Side-chain substitutions in a minibinder for a bacterial transcriptional regulatory protein

This site on a bacterial transcriptional regulatory protein mixes greasy side chains with charged ones, spread over helices and a loop. Covering such a surface means displacing water, which is favorable over hydrocarbon but costly around polar groups.

The target sequence is: MKSIRLLIVEDDRQIAEIQRRFVERLDAVELCGIAHTLADARDQIDVLQPDLVLLDVYFPDGSGLELLRELRAGDSPSDVILITAAKEVDTLRSALRGGVFDYILKPLVFERLQAAIQRYRQHLETLDSLNNVAQEEVDALLPRSQPEPTSESASRLPKGIDPLTLDKIRDVVKAPGDWSAEAVGQEIGASRTTARRYLEYLVSSEELTAEVTYGSVGRPERRYRAL

The starting binder, 87 residues long, is: SKEEKEEFLRMLVKYYVFGYMPIAKMMGIKNEKEFKKIFREYLKKQVKNMDPDLPATDEKFDELYEKLKKENPKKFEEFFEELEKNN

Computed backbone of the complex, before any changes:
């Protein structure tokens, strides 16, 4: 299980430091940033693409509920845990219908955060399992459109390469054009890092070629295409 | 370091003492003795789970509590007045 990339959004710098130290003590969580304003939070979410946002409700420059609504209107993949005061329970009942993973009453207690993170990890594992089952159910119902996998390919795969996932990636990259690891990951429901691992294997097995290209901001990017 | 651990513990005491003040009446807390007892129980448990090397004793938490009270006399005075107001 890869690390959960977490962003802290908290205007009080001392409270943010406490949250940072709590996060550092959590297994399989990577703190990718801290934002002290809603404006900075919007920028960091866009740039860092965190898995999980730890979000306070009140800020000098607005409400954390505004940020939550913006994320949901824009179909952001980031999940939200809301941290709130008890007096806001009725207001939060309406907001929670709008898609937070959890909310935690202030003051934030380490054990409560740890439990929320454990449930979030289990939630992600369940979604991965359901995505695999749903794809298999669809494939079983459709006419055979895939060639049968070769026994040679299946018998020689390195550890950490799953033949079903590898075949999914082969099907994706058969389409004309260049593919990034991020795009392939989106198509198969996998992270960019996972997709890159499989794509590099396919390059090493001479099924794909990879070339480095430069984007508009000058960052090199590997692109993959079928031979 | 020992200094970083003591500063963090001071920050935690401040965070939890001030964090529980607004909800103390809702929790049924009637006086400072009950408030300090609840605070010590919660902090001691949290510190042990997070970092067993932090000094998580009743004596240390009381020391930090009283230091915070001396540093914030108006806030504590207002808090205890509010607790007494509807009792």
């Amino acid at each position: 299980m890869k690390s959960i990339r977490l962003l802290i959004v908290e205007d009080d710098r001392q409270i943010a430091e406490i949250q940072r130290r709590f996060v550092e003590r959590l297994d399989a969580v990577e703190l990718c940033g801290i934002a002290h304003t809603l404006a900075d939070a919007r920028d960091q979410i866009d740039v860092l693409q965190p898995d999980l946002v730890l979000l306070d409700v009140y800020f000098p420059d607005g409400s954390g509920l505004e940020l939550l609504r913006e994320l949901r209107a824009g179909d952001s993949p980031s999940d939200v845990i809301l941290i709130t005061a008890a007096k806001e329970v009725d207001t939060l009942r309406s907001a929670l219908r709008g898609g937070v993973f959890d909310y935690i009453l202030k003051p934030l207690v380490f054990e409560r955060l740890q439990a929320a993170i454990q449930r979030y990890r289990q939630h992600l594992e369940t979604l991965d399992s359901l995505n695999n089952v749903a794809q298999e159910e669809v494939d079983a119902l459709l006419p055979r459109s895939q060639p049968e996998p070769t026994s040679e390919s299946a018998s020689r795969l390195p550890k950490g390469i799953d033949p079903l996932t590898l075949d999914k990636i082969r099907d994706v990259v058969k389409a004309p054009g260049d593919w990034s690891a991020e795009a392939v990951g989106q198509e198969i429901g996998a992270s960019r890092t996972t997709a890159r691992r499989y794509l590099e294997y396919l390059v090493s097995s001479e099924e794909l070629t990879a070339e480095v290209t430069y984007g508009s901001v000058g960052r090199p990017e590997r692109r993959y295409r079928a031979l | 370091s020992k200094e970083e651990k003591e500063e963090f513990l001071r920050m935690l005491v401040k965070y939890y003492v001030f964090g529980y003040m607004p909800i103390a009446k809702m929790m049924g807390i009637k006086n400072e003795k009950e408030f300090k007892k609840i605070f010590r129980e919660y902090l001691k448990k949290q510190v042990k789970n997070m970092d067993p090397d932090l000094p998580a004793t009743d004596e240390k938490f009381d020391e930090l509590y009283e230091k915070l009270k001396k540093e914030n006399p108006k806030k504590f005075e207002e808090f205890f007045e509010e607790l007494e107001k509807n009792n």

Every structure here, like every gain, loss or neutral effect, is a computational estimate rather than a measurement. Each round modifies the best design so far and is compared with it.

Round 1 changes the binder's tyrosine 15 to glutamine. From the first helix, Tyr15 rests against target Ile15, Ile18, Pro107 and Leu108 and hydrogen-bonds to the Leu108 backbone. Taken on its own, the substitution appears to strongly disfavor predicted binding. The variant cannot be placed reliably on the target, probably because glutamine lacks the ring's surface and reach.

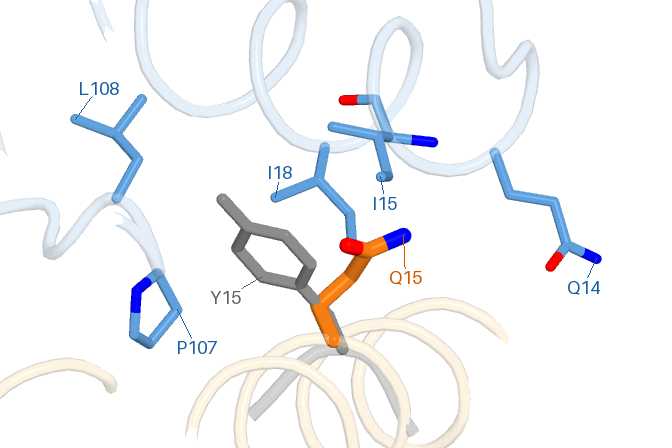
Tyrosine 15 to glutamine, with the old side chain gray, the new one orange, and target Gln14, Ile15, Ile18, Pro107 and Leu108 blue. Throughout, dashed lines are the polar contacts of just the one model drawn; the text follows the consensus of the predictions, so the two can differ.

Round 2 changes asparagine 49 to tyrosine in the binder's second helix, where Asn49 only grazes target Phe110 and Glu111. This is a predicted gain for binding and is carried forward. Tyr49 lies against target Phe22, Phe110 and Glu111, hydrogen-bonding to Glu111 and, through its backbone, to Arg25. The ring likely covers nonpolar surface that asparagine leaves open. Other contacts shift too, with binder Ile23 now meeting target Ala86.

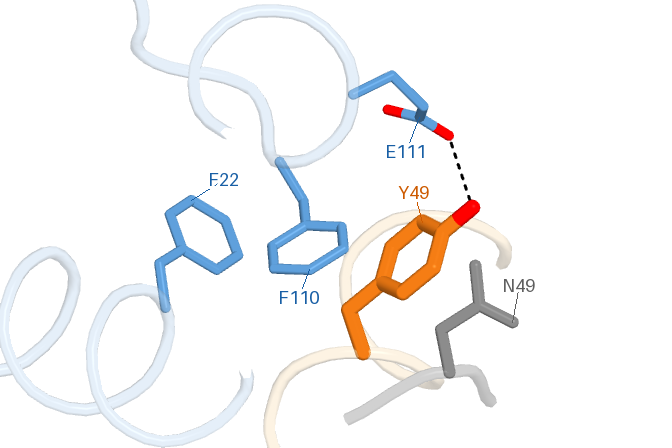
Asparagine 49 to tyrosine, with target Phe22, Phe110 and Glu111.

Round 3 changes phenylalanine 8 to glutamate in the binder's first helix, where the ring leans on target Glu17 and Arg21. The change seems to hurt predicted binding. Glu8 forms a salt bridge with target Arg21, but this apparently cannot repay the lost ring packing.

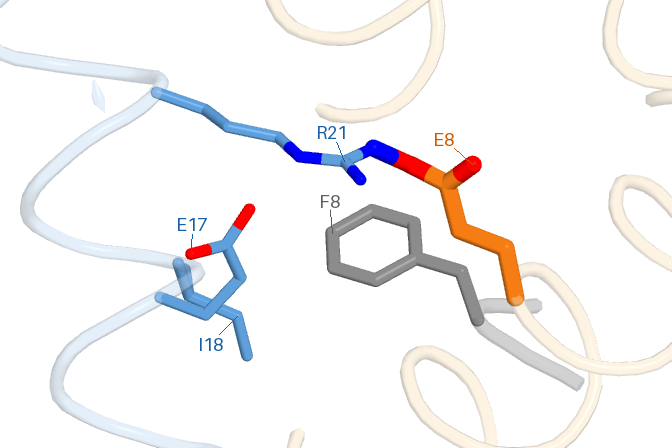
Phenylalanine 8 to glutamate, with target Glu17, Ile18 and Arg21.

Round 4 changes tyrosine 16 to asparagine. This first-helix tyrosine touches target Pro107 and hydrogen-bonds to the Leu108 backbone. By itself, the substitution appears to weaken modelled binding sharply. No dependable bound arrangement emerges, and asparagine is plausibly too short to reach the target's loop.

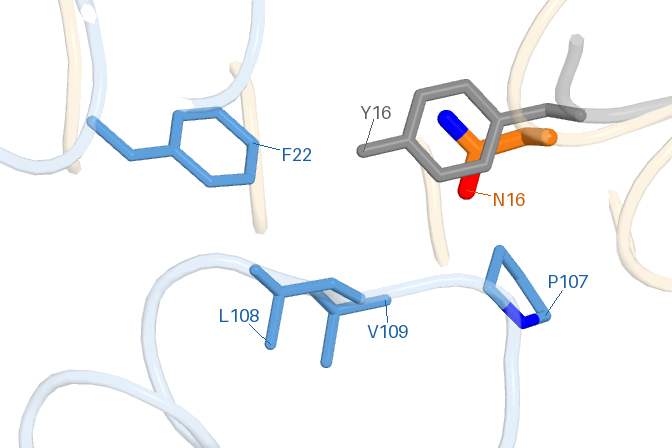
Tyrosine 16 to asparagine, with target Phe22, Pro107, Leu108 and Val109.

Round 5 changes lysine 45 to histidine in the binder's second helix, where the lysine just brushes target Glu111. The substitution is predicted to be about neutral and is not kept. His45 hydrogen-bonds to that glutamate while binder Ile23 leaves target Ala86. The new bond may be worth little more than the bonds to water it replaces.

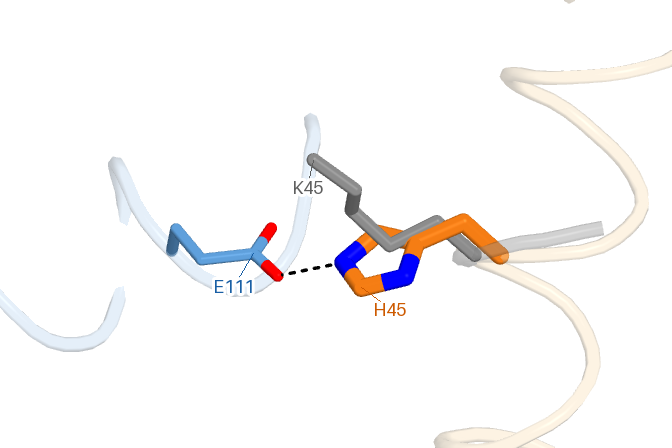
Lysine 45 to histidine, with target Glu111.

Round 6 combines phenylalanine 8 to methionine with tyrosine 49 to threonine. Binder Phe8 contacts target Glu17 and Arg21, while Tyr49 covers target Phe22, Phe110 and Glu111. The pair seems to hurt computed binding badly, leaving the binder's placement uncertain. Removing two rings probably strips away too much packing, though their shares cannot be separated.

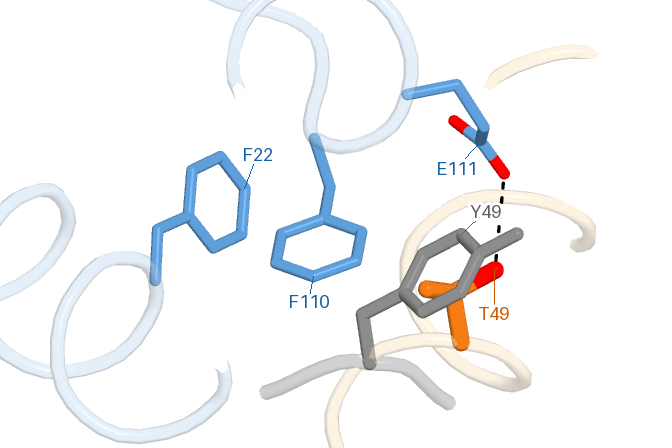
Tyrosine 49 to threonine, with target Phe22, Phe110 and Glu111.

Round 7 changes aspartate 51 to asparagine in a binder loop, where Asp51 forms a salt bridge with target Arg21. On its own, this appears to disfavor predicted binding. Asn51 makes only glancing contact with target Arg21 and Arg25, and the contact with target Ala86 is lost. Since the two side chains are similar in size, the missing charge is the likely cause.

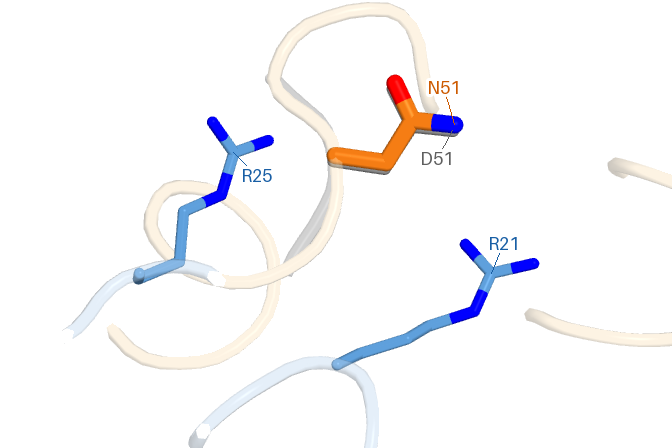
Aspartate 51 to asparagine, with target Arg21 and Arg25.

Round 8 changes phenylalanine 8 to tryptophan, enlarging the ring beside target Glu17 and Arg21. This is roughly neutral for computed binding, so phenylalanine stays. Trp8 keeps both contacts and adds target Ile18, suggesting that a larger ring fits but offers no net advantage.

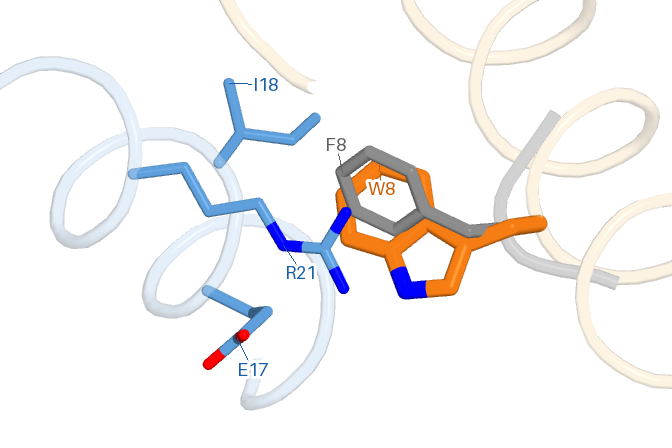
Phenylalanine 8 to tryptophan, with target Glu17, Ile18 and Arg21.

Round 9 changes methionine 11 to histidine in the binder's first helix, where Met11 touches target Gln14 and Ile18. The change seems to hurt modelled binding. His11 retains only Gln14, and the contact with target Ala86 disappears. A rigid, polar ring may fit poorly beside the target's isoleucine.

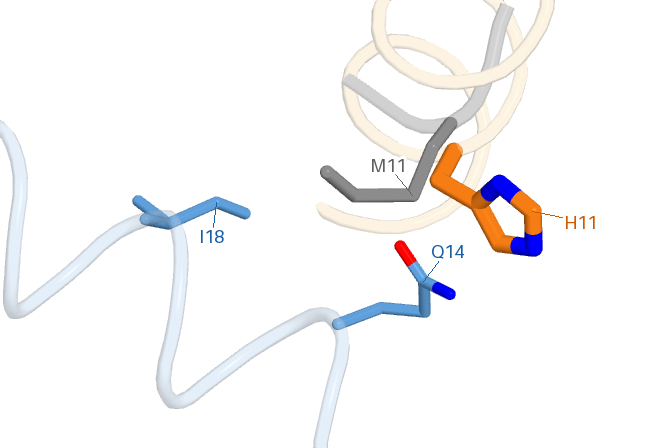
Methionine 11 to histidine, with target Gln14 and Ile18.

Round 10 combines phenylalanine 8 to tyrosine with methionine 50 to tryptophan. Binder Phe8 meets target Glu17 and Arg21, and Met50, in the second helix, nestles against target Ile18, Arg21 and Phe22. Together, the substitutions appear to strongly disfavor predicted binding. There is no trustworthy model of the complex. Tryptophan may be too bulky here, but this round isolates neither substitution.

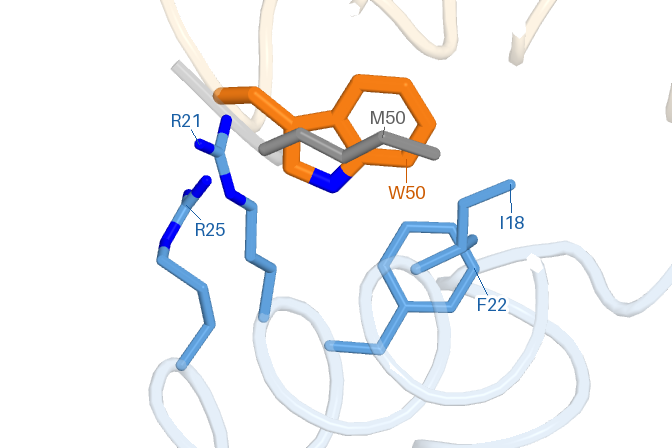
Methionine 50 to tryptophan, with target Ile18, Arg21, Phe22 and Arg25.

Round 11 changes phenylalanine 8 to asparagine and methionine 50 to leucine, starting from those same contacts. The combination is a predicted loss for binding. Leu50 keeps methionine's partners, whereas Asn8 scarcely reaches target Arg21. That hints at the missing ring as the cause, without clearing leucine.

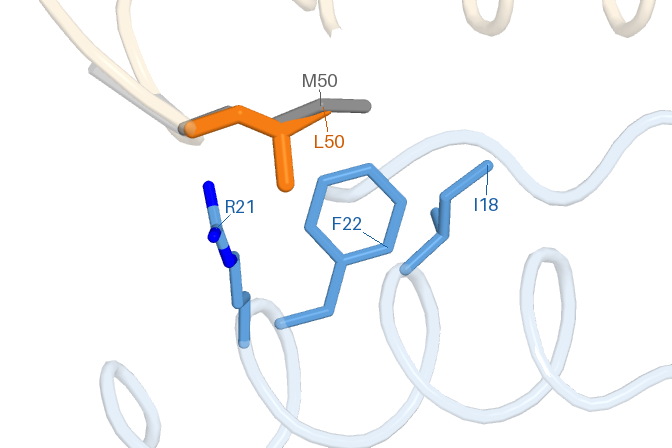
Methionine 50 to leucine, with target Ile18, Arg21 and Phe22.

Round 12 changes methionine 11 to alanine and leucine 12 to valine. Both first-helix residues touch target Ile18, and Met11 also touches target Gln14. The pair seems to help predicted binding greatly and gives the new best design so far. Ala11 contacts target Gln14 and Val12 contacts target Ile18, while the Ala86 contact is lost. These contacts do not explain the gain. Smaller side chains might let the helix settle more comfortably, but neither substitution can be credited alone.

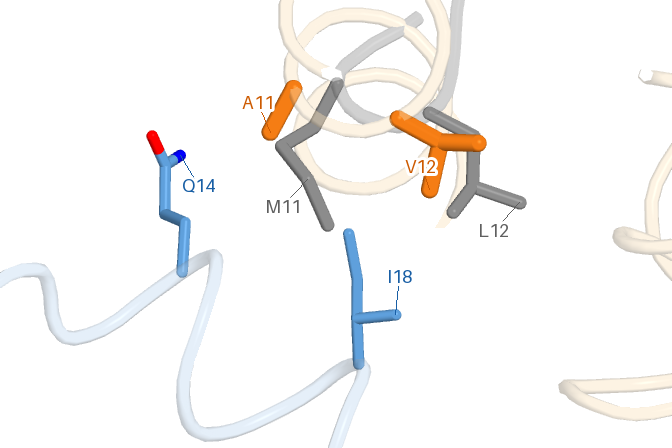
Methionine 11 to alanine and leucine 12 to valine, with target Gln14 and Ile18.

Round 13 changes phenylalanine 8 to tyrosine, with the binder's ring now resting on target Glu17, Ile18 and Arg21. Taken alone, this appears to disfavor computed binding. Tyr8 has the same partners, so the contacts offer no explanation. Its hydroxyl may be partly shielded from water without gaining a hydrogen bond.

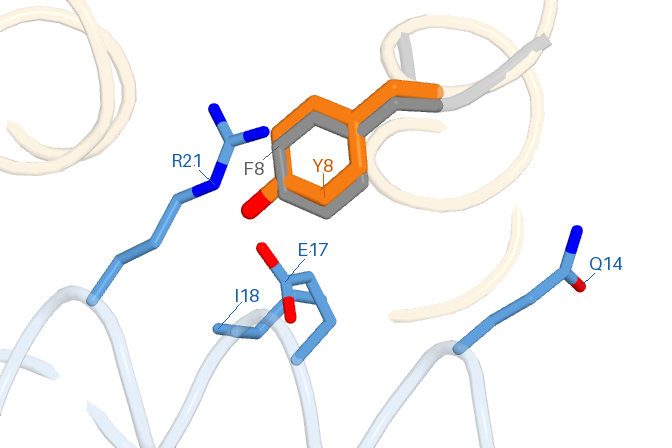
Phenylalanine 8 to tyrosine, with target Gln14, Glu17, Ile18 and Arg21.

Round 14 changes leucine 43 to phenylalanine, at a second-helix position with no consistent target contact. The substitution is essentially neutral for predicted binding and is not kept. Phe43 does not engage the target either, which likely explains the indifference.

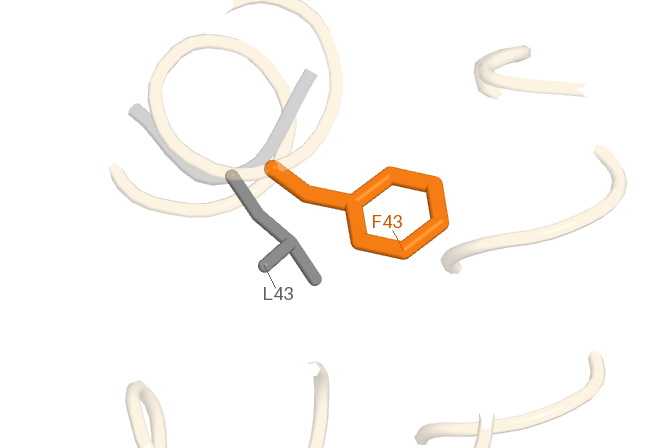
Leucine 43 to phenylalanine, with no target residue near enough to draw.

Round 15 changes lysine 5 to aspartate, at a first-helix position that also lacks a lasting target contact. The change seems to do almost nothing to modelled binding, and lysine stays. Asp5 likewise finds no partner, so the reversed charge is probably too remote to matter.

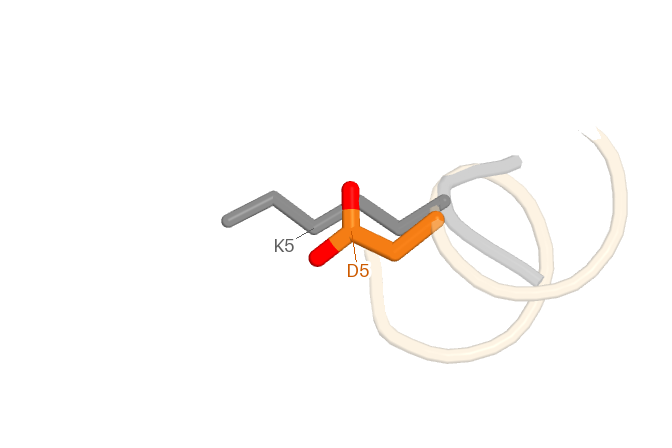
Lysine 5 to aspartate, with no target residue near enough to draw.

Round 16 changes tyrosine 42 to glutamate in the binder's second helix, where Tyr42 has no stable hold on the target. By itself, the substitution appears to favor predicted binding, and it is kept. Glu42 lies against target Val109, which may help. However, it also sits near the like-charged target Glu111, and binder Lys45 loses a salt bridge it had by then formed with that residue. The contacts explain the gain only in part.

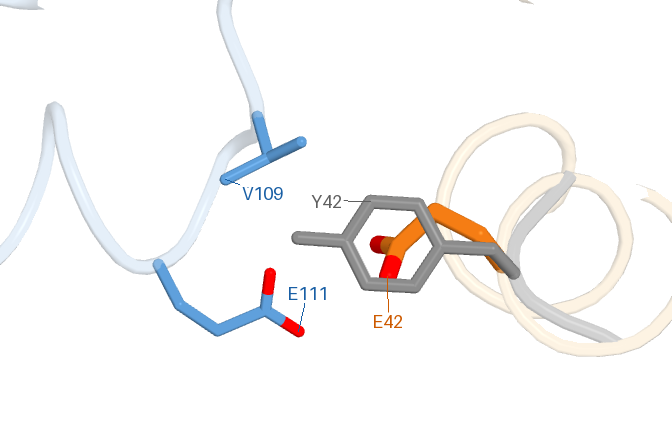
Tyrosine 42 to glutamate, with target Val109 and Glu111.

The best design overall carries asparagine 49 to tyrosine, methionine 11 to alanine, leucine 12 to valine and tyrosine 42 to glutamate. It is predicted to bind far better than the start, with a confidently modelled interface.

Its sequence is: SKEEKEEFLRAVVKYYVFGYMPIAKMMGIKNEKEFKKIFREELKKQVKYMDPDLPATDEKFDELYEKLKKENPKKFEEFFEELEKNN

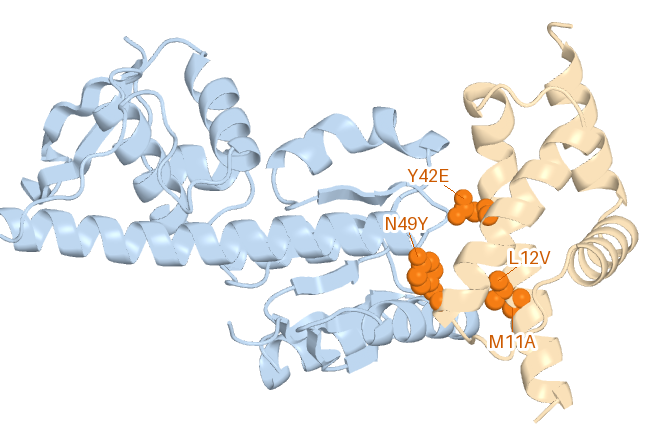
The final complex, with the target pale blue, the binder pale orange and side chains that differ from the start as orange spheres.

The predictions favor a binder that covers the target's nonpolar patch while hydrogen-bonding to the neighboring backbone. Binder Tyr15 and Tyr16 do both at target Pro107 and Leu108, and shorter amides fare very poorly in their place. Binder Tyr49 covers target Phe22 and Phe110, and a negative charge at binder position 51 suits target Arg21. Binder Tyr20 and Gln46 also sit in the interface, though neither is varied.

At binder position 8, the predictions prefer phenylalanine or tryptophan and disfavor glutamate and tyrosine. They favor the small alanine and valine pair at 11 and 12, and disfavor histidine at 11. Methionine remains the supported choice at 50, where replacements are tried only alongside other substitutions. Glutamate is preferred to tyrosine at 42 for unclear reasons, while the substitutions at 5, 43 and 45 make little predicted difference.